The target is CHM4C protein from Amniota, possibly a single domain of it.

Target sequence: MSKISRFFKGGGSAASKGRGGPSPQEALARLRETEEMLSKKQEYLETRIERELLLARQHGTKNKRAALQALKRKKRYEKQLSQIDGTLSTIEFQREALENSHTNTEVLKNMGYAAQAMKKVHENM

Starting nanobody binder, numbered sequentially along the chain: QVQLVETGGGLVQPGGSLRLSCTASGFTFSLRYMTWYRQAPGKQRELVAVISSDSSIINYTDSVRGRFTISRDNTKNMVYLQMNSLKPEDTAVYYCNVNRNTSWGQGTQVTVSS

Folding the sequences together gives this model.
Amino acid sequence: MSKISRFFKGGGSAASKGRGGPSPQEALARLRETEEMLSKKQEYLETRIERELLLARQHGTKNKRAALQALKRKKRYEKQLSQIDGTLSTIEFQREALENSHTNTEVLKNMGYAAQAMKKVHENM
Amino acid sequence: QVQLVETGGGLVQPGGSLRLSCTASGFTFSLRYMTWYRQAPGKQRELVAVISSDSSIINYTDSVRGRFTISRDNTKNMVYLQMNSLKPEDTAVYYCNVNRNTSWGQGTQVTVSS
């Protein structure tokens, strides 16, 4: 289990009494891991989108069914790409806030709430 | 292949307004979030504002919230930044970009000085 999952799900339990969550350094490390993972997924999706477009063009009018299926897959990948864009933008704002270090506790709380809100929005799309 | 062209900067007095424009190409603009950044002399580039593909999600860095408004026109592949109540600390080169793109446009200089 990656540290990213624990970060986004929050500290949970009665930890709110004694320990409010990860240190700023731990939080930044978890954000960087999440960004790297999502960036790799986006890179994969971009490659697949390009490949599906090429397949659709290769099939063209010679095999309209195959071309349409390639375009359907491209559309599904594009939707996933857009959902990842939203998550990456949210993480970028959270990371910059943590780097400015005005109040580490408030930043860590907001990271948990923002991650849940973005996940909920993407799941309901 | 991604190309980003920023325009609309200039010299303005404190309290003034400017509207920046960004024309984007080389990717499917209507599917992507767009972000404005700025870089003051001697400082690292920082986030200013982000807008989702359909404009339903918008966020700002705290220092510009309430003064700047990001918007977009997907039919023209353009993103905008309306800047009101400008302050000297807003002086910077402003850039637009899209997630994961490491190529930057030339930017547009905004100078707020009396």

All structures and binding effects described here were predicted by computer, not measured in a laboratory.

## Variant 1: CDR1 and CDR3

The prediction for R32->Y/R100->Y was that binding was sharply down. In the parent, the best design so far, binder R32 formed salt bridges with target E46 and D85 and lay against L81, while binder R100 also paired with target E46. The tyrosines removed both positive charges facing this acidic patch, and no reliable pose emerged. The starting design remained the parent.

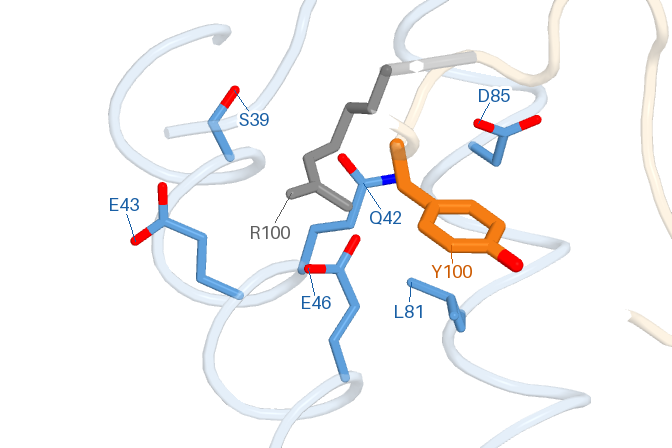
R100->Y near target S39, Q42, E43 and E46, with the old side chain gray, the new one orange and target residues blue. Throughout, dashed lines are the polar contacts of just the one model drawn; the text counts only contacts that most of the models share.

## Variant 2: CDR1 and CDR2

R32->E/I57->G meant a probable severe impairment, with no dependable pose. Binder I57 had made no steady contact, so suspicion fell on the glutamate, which would be repelled by target E46 and D85.

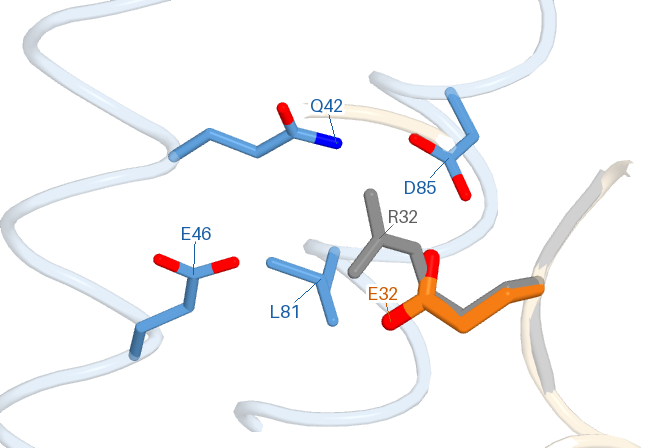
R32->E, overlaid on the parent's pose, near target E46, L81 and D85.

## Variant 3: CDR1

Against the parent, R32->L was predicted to bind far more weakly. Leucine could in principle pack against target L81, but it could form neither salt bridge, and the model settled on no clear pose. Hydrophobic contact alone seemed insufficient here.

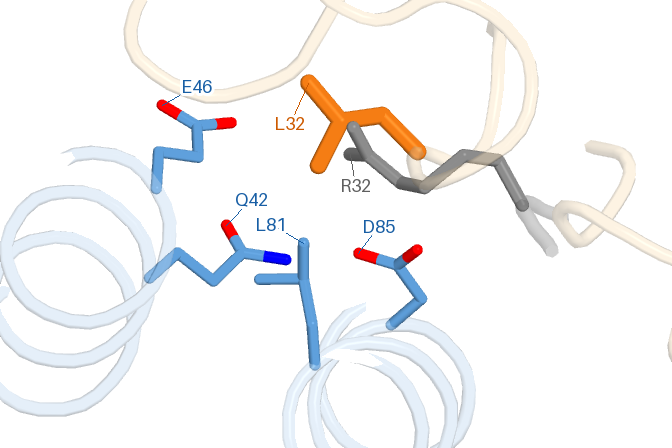
R32->L near target E46, L81 and D85.

## Variant 4: CDR1

Y33->F in the binder was expected to leave affinity intact, and the parent was retained. Phenylalanine kept the backbone hydrogen bond to target D85 and the packing on D85 and G86. Contact with target S89 and a few neighboring interactions lapsed, but the tyrosine hydroxyl appeared dispensable.

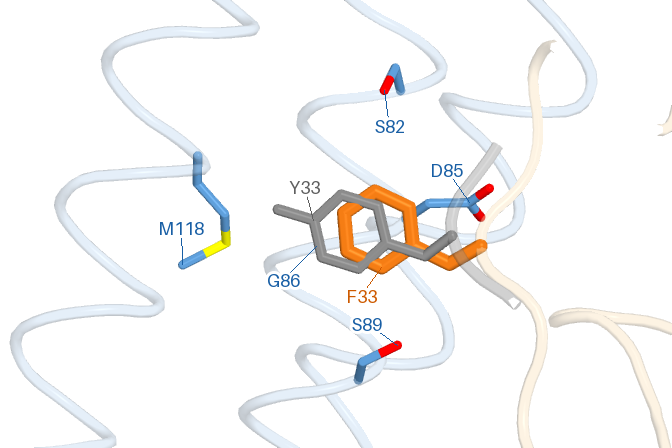
Y33->F near target D85, G86 and S89.

## Variant 5: CDR1 and CDR2

What R32->K/V50->L did, in the model, was reduce binding and leave the pose uncertain. Lysine kept the charge but lacked arginine's broad guanidinium group, which may be needed to span target E46 and D85. Binder V50, which had rested on target F93, changed too, so the causes could not be separated.

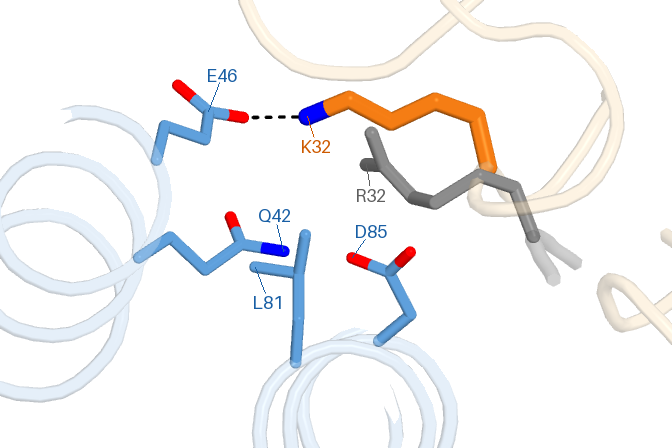
R32->K near target E46, L81 and D85.

## Variant 6: CDR2

When V50->L/S53->Y was introduced, predicted binding weakened. Binder L50 reached target S89 as well as F93, while Y53, like the serine, only grazed target S82. Elsewhere, binder R100 gained a hydrogen bond to target Q42, but binder R32 lost its hold on target E46 and L81. The added bulk may have shifted the binder.

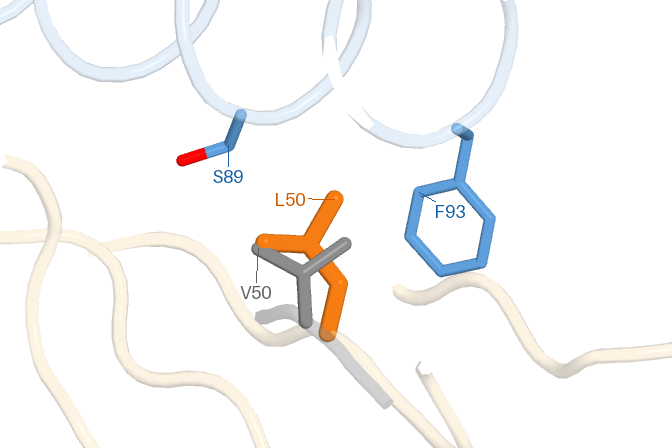
V50->L near target S89 and F93.

## Variant 7: CDR3

The computed call for N99->M was that binding was up, and this variant became the parent. Asparagine had hydrogen-bonded to target D85 and S89. Methionine gave up those bonds and packed along D85, L88 and S89, and binder V50 now touched target S89 too. A flexible, nonpolar chain apparently suited this stretch of helix, despite some contacts lost elsewhere.

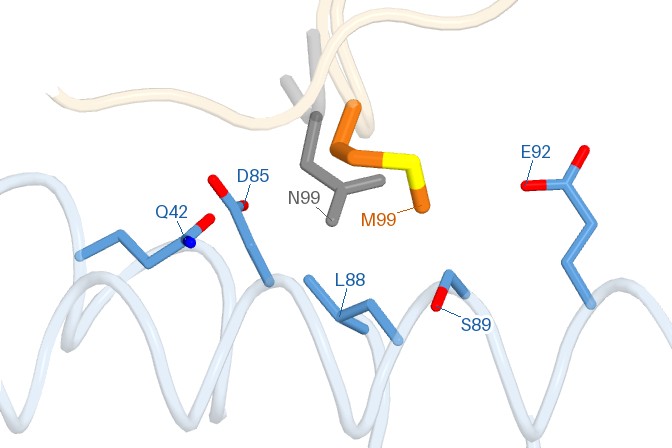
N99->M near target D85, L88 and S89.

## Variant 8: CDR3

R100->G brought a probable improvement and was carried forward. In the M99 parent, the arginine had formed a salt bridge with target E35, hydrogen-bonded to S39 and touched L88. Glycine kept only a bond to S39, through its backbone, while binder Y33 gained packing on target S89 and binder Y37 lost packing on target E92. Greater backbone freedom may have let the loop settle more comfortably.

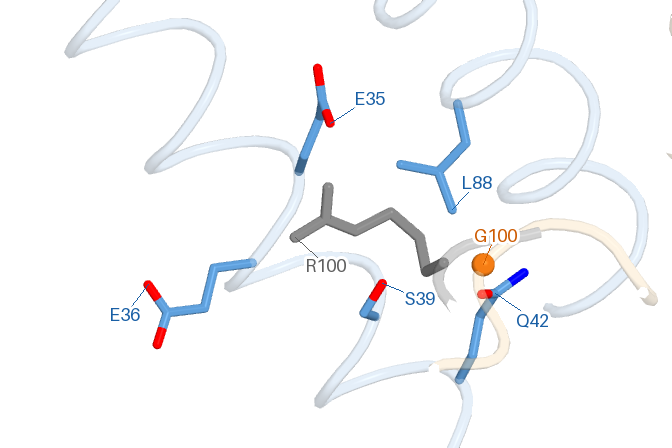
R100->G near target E35, S39 and L88.

## Variant 9: CDR3

Compared with the parent, M99->P/T102->S was weaker in the prediction. Proline still touched target D85 but lost methionine's packing on L88 and S89 and its backbone hydrogen bond to Q42. Binder G100 also let go of target S39. Binder T102 had only brushed target E43, so the rigid proline was the likelier cause.

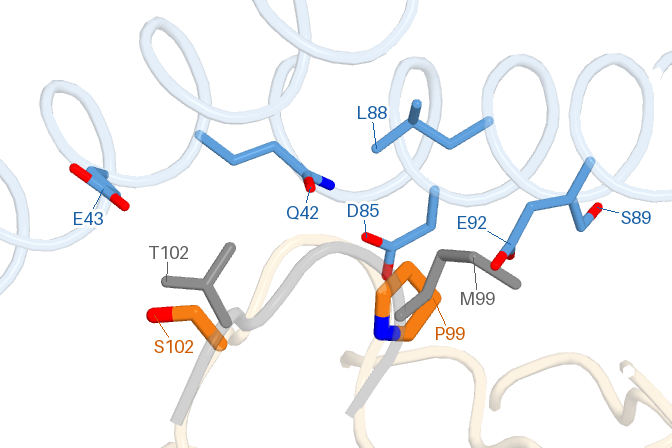
M99->P/T102->S near target Q42, E43, D85, L88 and S89.

## Variant 10: CDR1 and CDR3

Y33->V/G100->I was expected to lower affinity greatly, and gave no trustworthy pose. Valine removed the ring covering target D85, G86 and S89, while isoleucine put a branched side chain where glycine had approached target S39. Either could have been responsible.

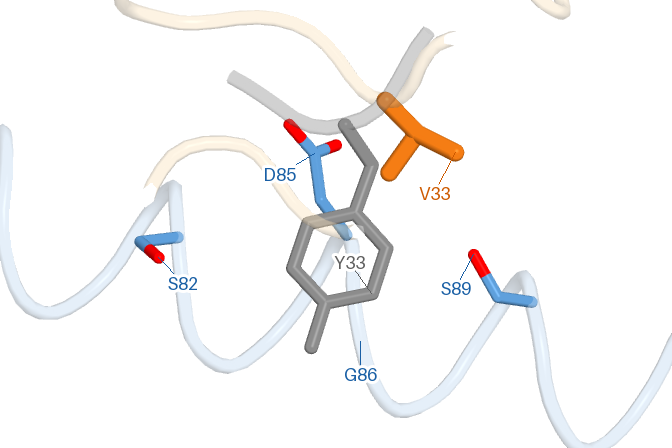
Y33->V near target D85, G86 and S89.

## Variant 11: CDR2

The modelled effect of V50->A was to reduce binding. Alanine still touched target F93, but presumably covered less of its ring. The backbone bond from binder G100 to target S39 also disappeared.

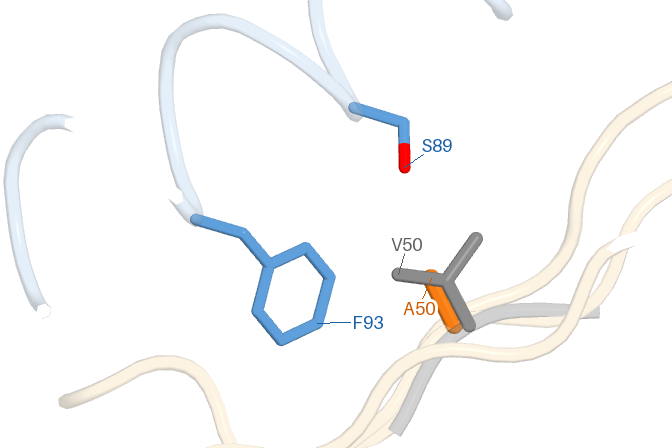
V50->A near target S89 and F93.

## Variant 12: CDR1

With Y33->R in the parent, predicted binding was greatly weakened and the pose became unreliable. A positive charge near target D85 evidently could not replace the ring. Target G86 has no side chain, leaving a shallow surface that probably suits a flat aromatic group.

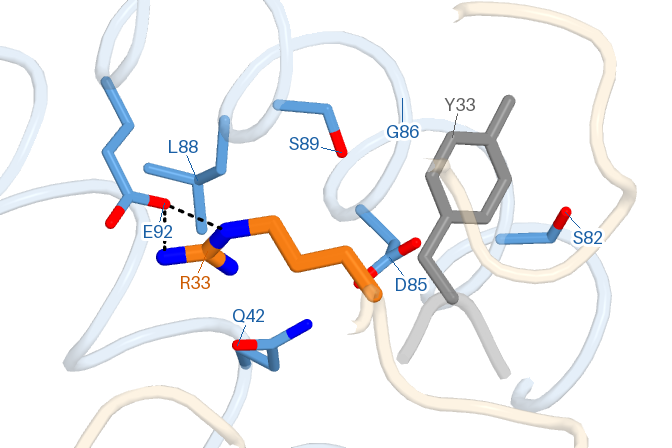
Y33->R near target D85, G86 and S89.

## Variant 13: CDR1

For Y33->N, the forecast was a steep fall in binding, again without a clear pose. Small, polar asparagine was unlikely to cover target D85, G86 and S89 as tyrosine had. Only phenylalanine had been tolerated as a replacement, pointing to the ring as the key feature.

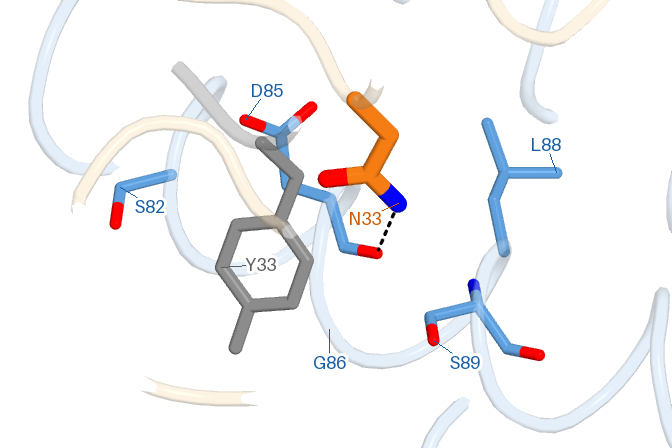
Y33->N near target D85, G86 and S89.

## Variant 14: CDR1 and CDR3

L31->I/N101->G scored as a probable improvement and became the new parent. Isoleucine packed against target E78 just as leucine had, and binder position 101 made no steady contact before or after. The contacts did not explain the gain, and neither change could be credited alone.

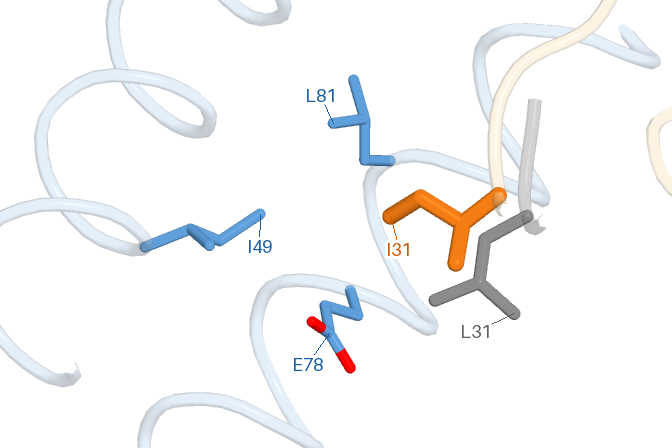
L31->I near target I49, E78 and L81.

## Variant 15: CDR1

Next to the parent, R32->G was computed to be far weaker, with no credible pose. Glycine removed the side chain that had paired with target E46 and D85 and packed on L81. Unlike the arginine at binder position 100, this one appeared to be an anchor.

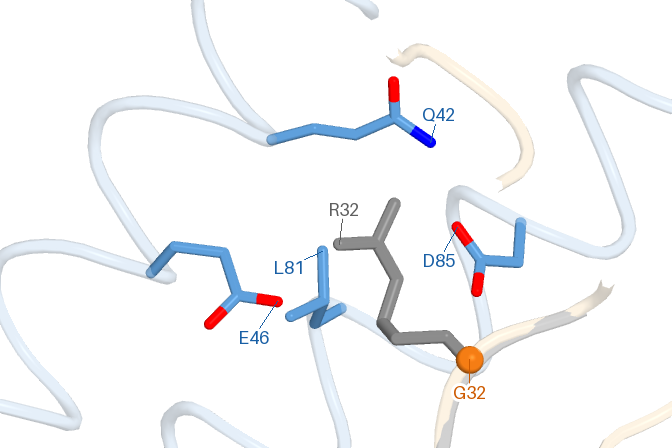
R32->G, overlaid on the parent's pose, near target E46, L81 and D85.

## Variant 16: CDR1 and CDR2

T28->S/V50->I was expected to leave affinity about the same, and was not carried forward. Serine preserved threonine's backbone and side-chain hydrogen bonds to target E46 but lost its packing there. Isoleucine kept contact with target F93 and added S89. The changes may each have been neutral, or may have offset one another.

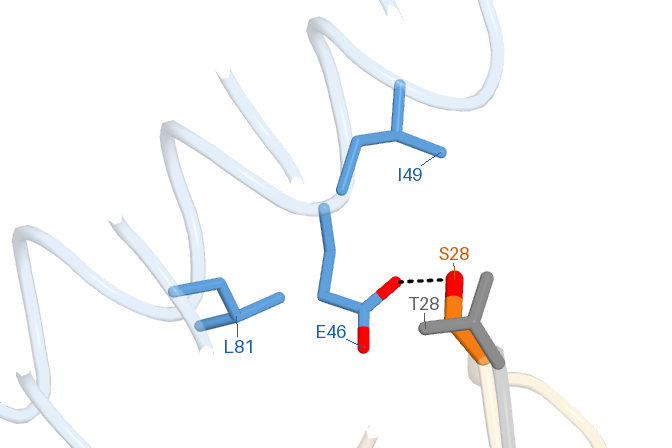
T28->S near target E46, I49 and L81.

## Variant 17: CDR3

What G100->L did was cut predicted binding drastically. Leucine gained contact with target L88, but the backbone hydrogen bond to target S39 was lost. The loop may have paid for the bulk without the polar contacts that arginine had once offered in return.

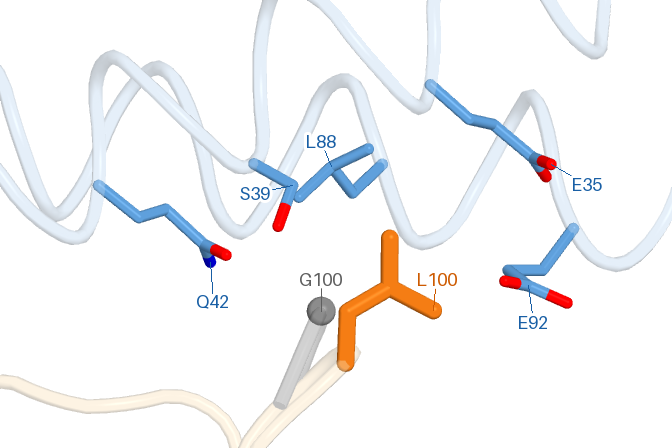
G100->L near target S39 and L88.

## Variant 18: CDR1

When R32->I/Y33->N was introduced, modelled binding weakened greatly and no pose could be trusted. The pair removed both the salt bridges to target E46 and D85 and the ring over target G86. Y33->N alone had already caused a large predicted loss, so isoleucine's share was unknown.

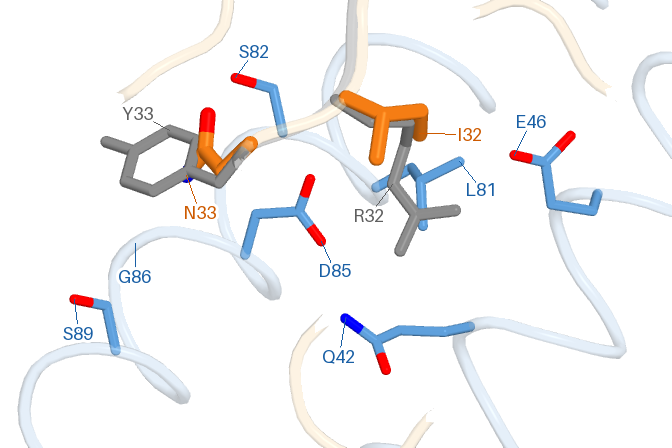
R32->I/Y33->N, overlaid on the parent's pose, near target E46, L81, D85 and G86.

## Variant 19: CDR3

The call for M99->H was that predicted binding was far down. Histidine kept the backbone bond to target Q42 and the packing on L88 and S89, and added hydrogen bonds to E92 and the S89 backbone. However, it lost methionine's packing on target D85 and E92. As with asparagine, polar bonds seemed a poor substitute for flexible, nonpolar contact.

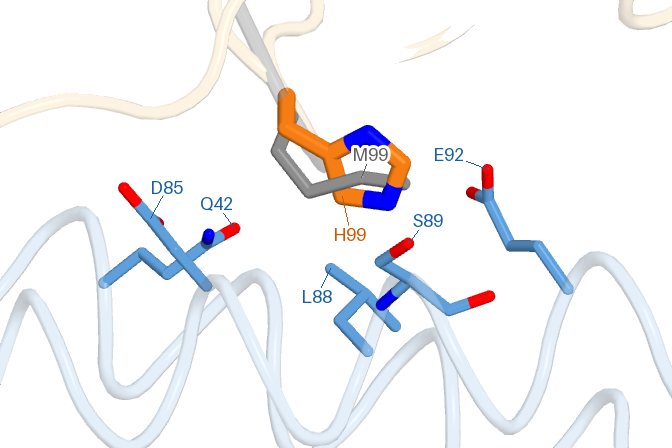
M99->H near target Q42, D85, L88, S89 and E92.

## What the predictions favor

The best design was variant 14, carrying L31->I/N99->M/R100->G/N101->G. It was predicted to bind far better than the start, with a confidently modelled interface.

Final sequence: QVQLVETGGGLVQPGGSLRLSCTASGFTFSIRYMTWYRQAPGKQRELVAVISSDSSIINYTDSVRGRFTISRDNTKNMVYLQMNSLKPEDTAVYYCNVMGGTSWGQGTQVTVSS

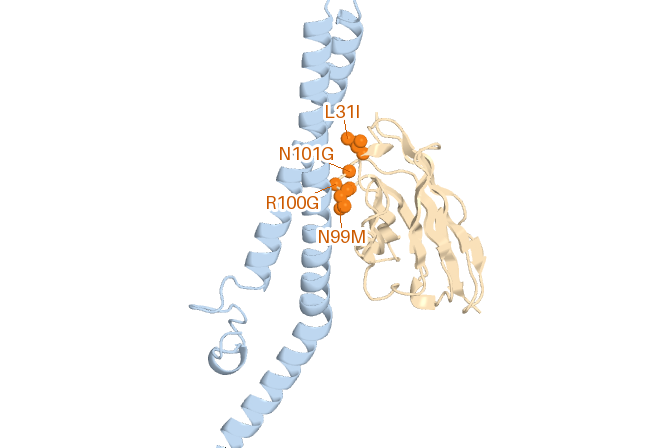
The final complex, with the target pale blue, the binder pale orange and side chains that differ from the start as orange spheres.

On this acidic, helical surface, the predictions favored arginine at binder position 32 to bridge target E46 and D85, and an aromatic ring at 33 over target D85 and G86. They preferred methionine at binder position 99, lying along target D85, L88, S89 and E92, followed by glycine at 100, whose backbone bonded to target S39. Binder position 50 suited a medium, branched hydrophobic residue against target F93, such as valine or perhaps isoleucine.

Around this core, binder T28 hydrogen-bonded to target E46, and binder I31 packed on target E78. Binder Y37, L47 and N59 covered the region of target E92, F93 and E96, though they were never varied.

The predictions argued against replacing binder R32, removing the ring at 33, shrinking 50 to alanine, or placing a polar or rigid residue at 99 or a bulky hydrophobic one at 100. They favored a well-fitting CDR3 over one that simply added hydrogen bonds or salt bridges.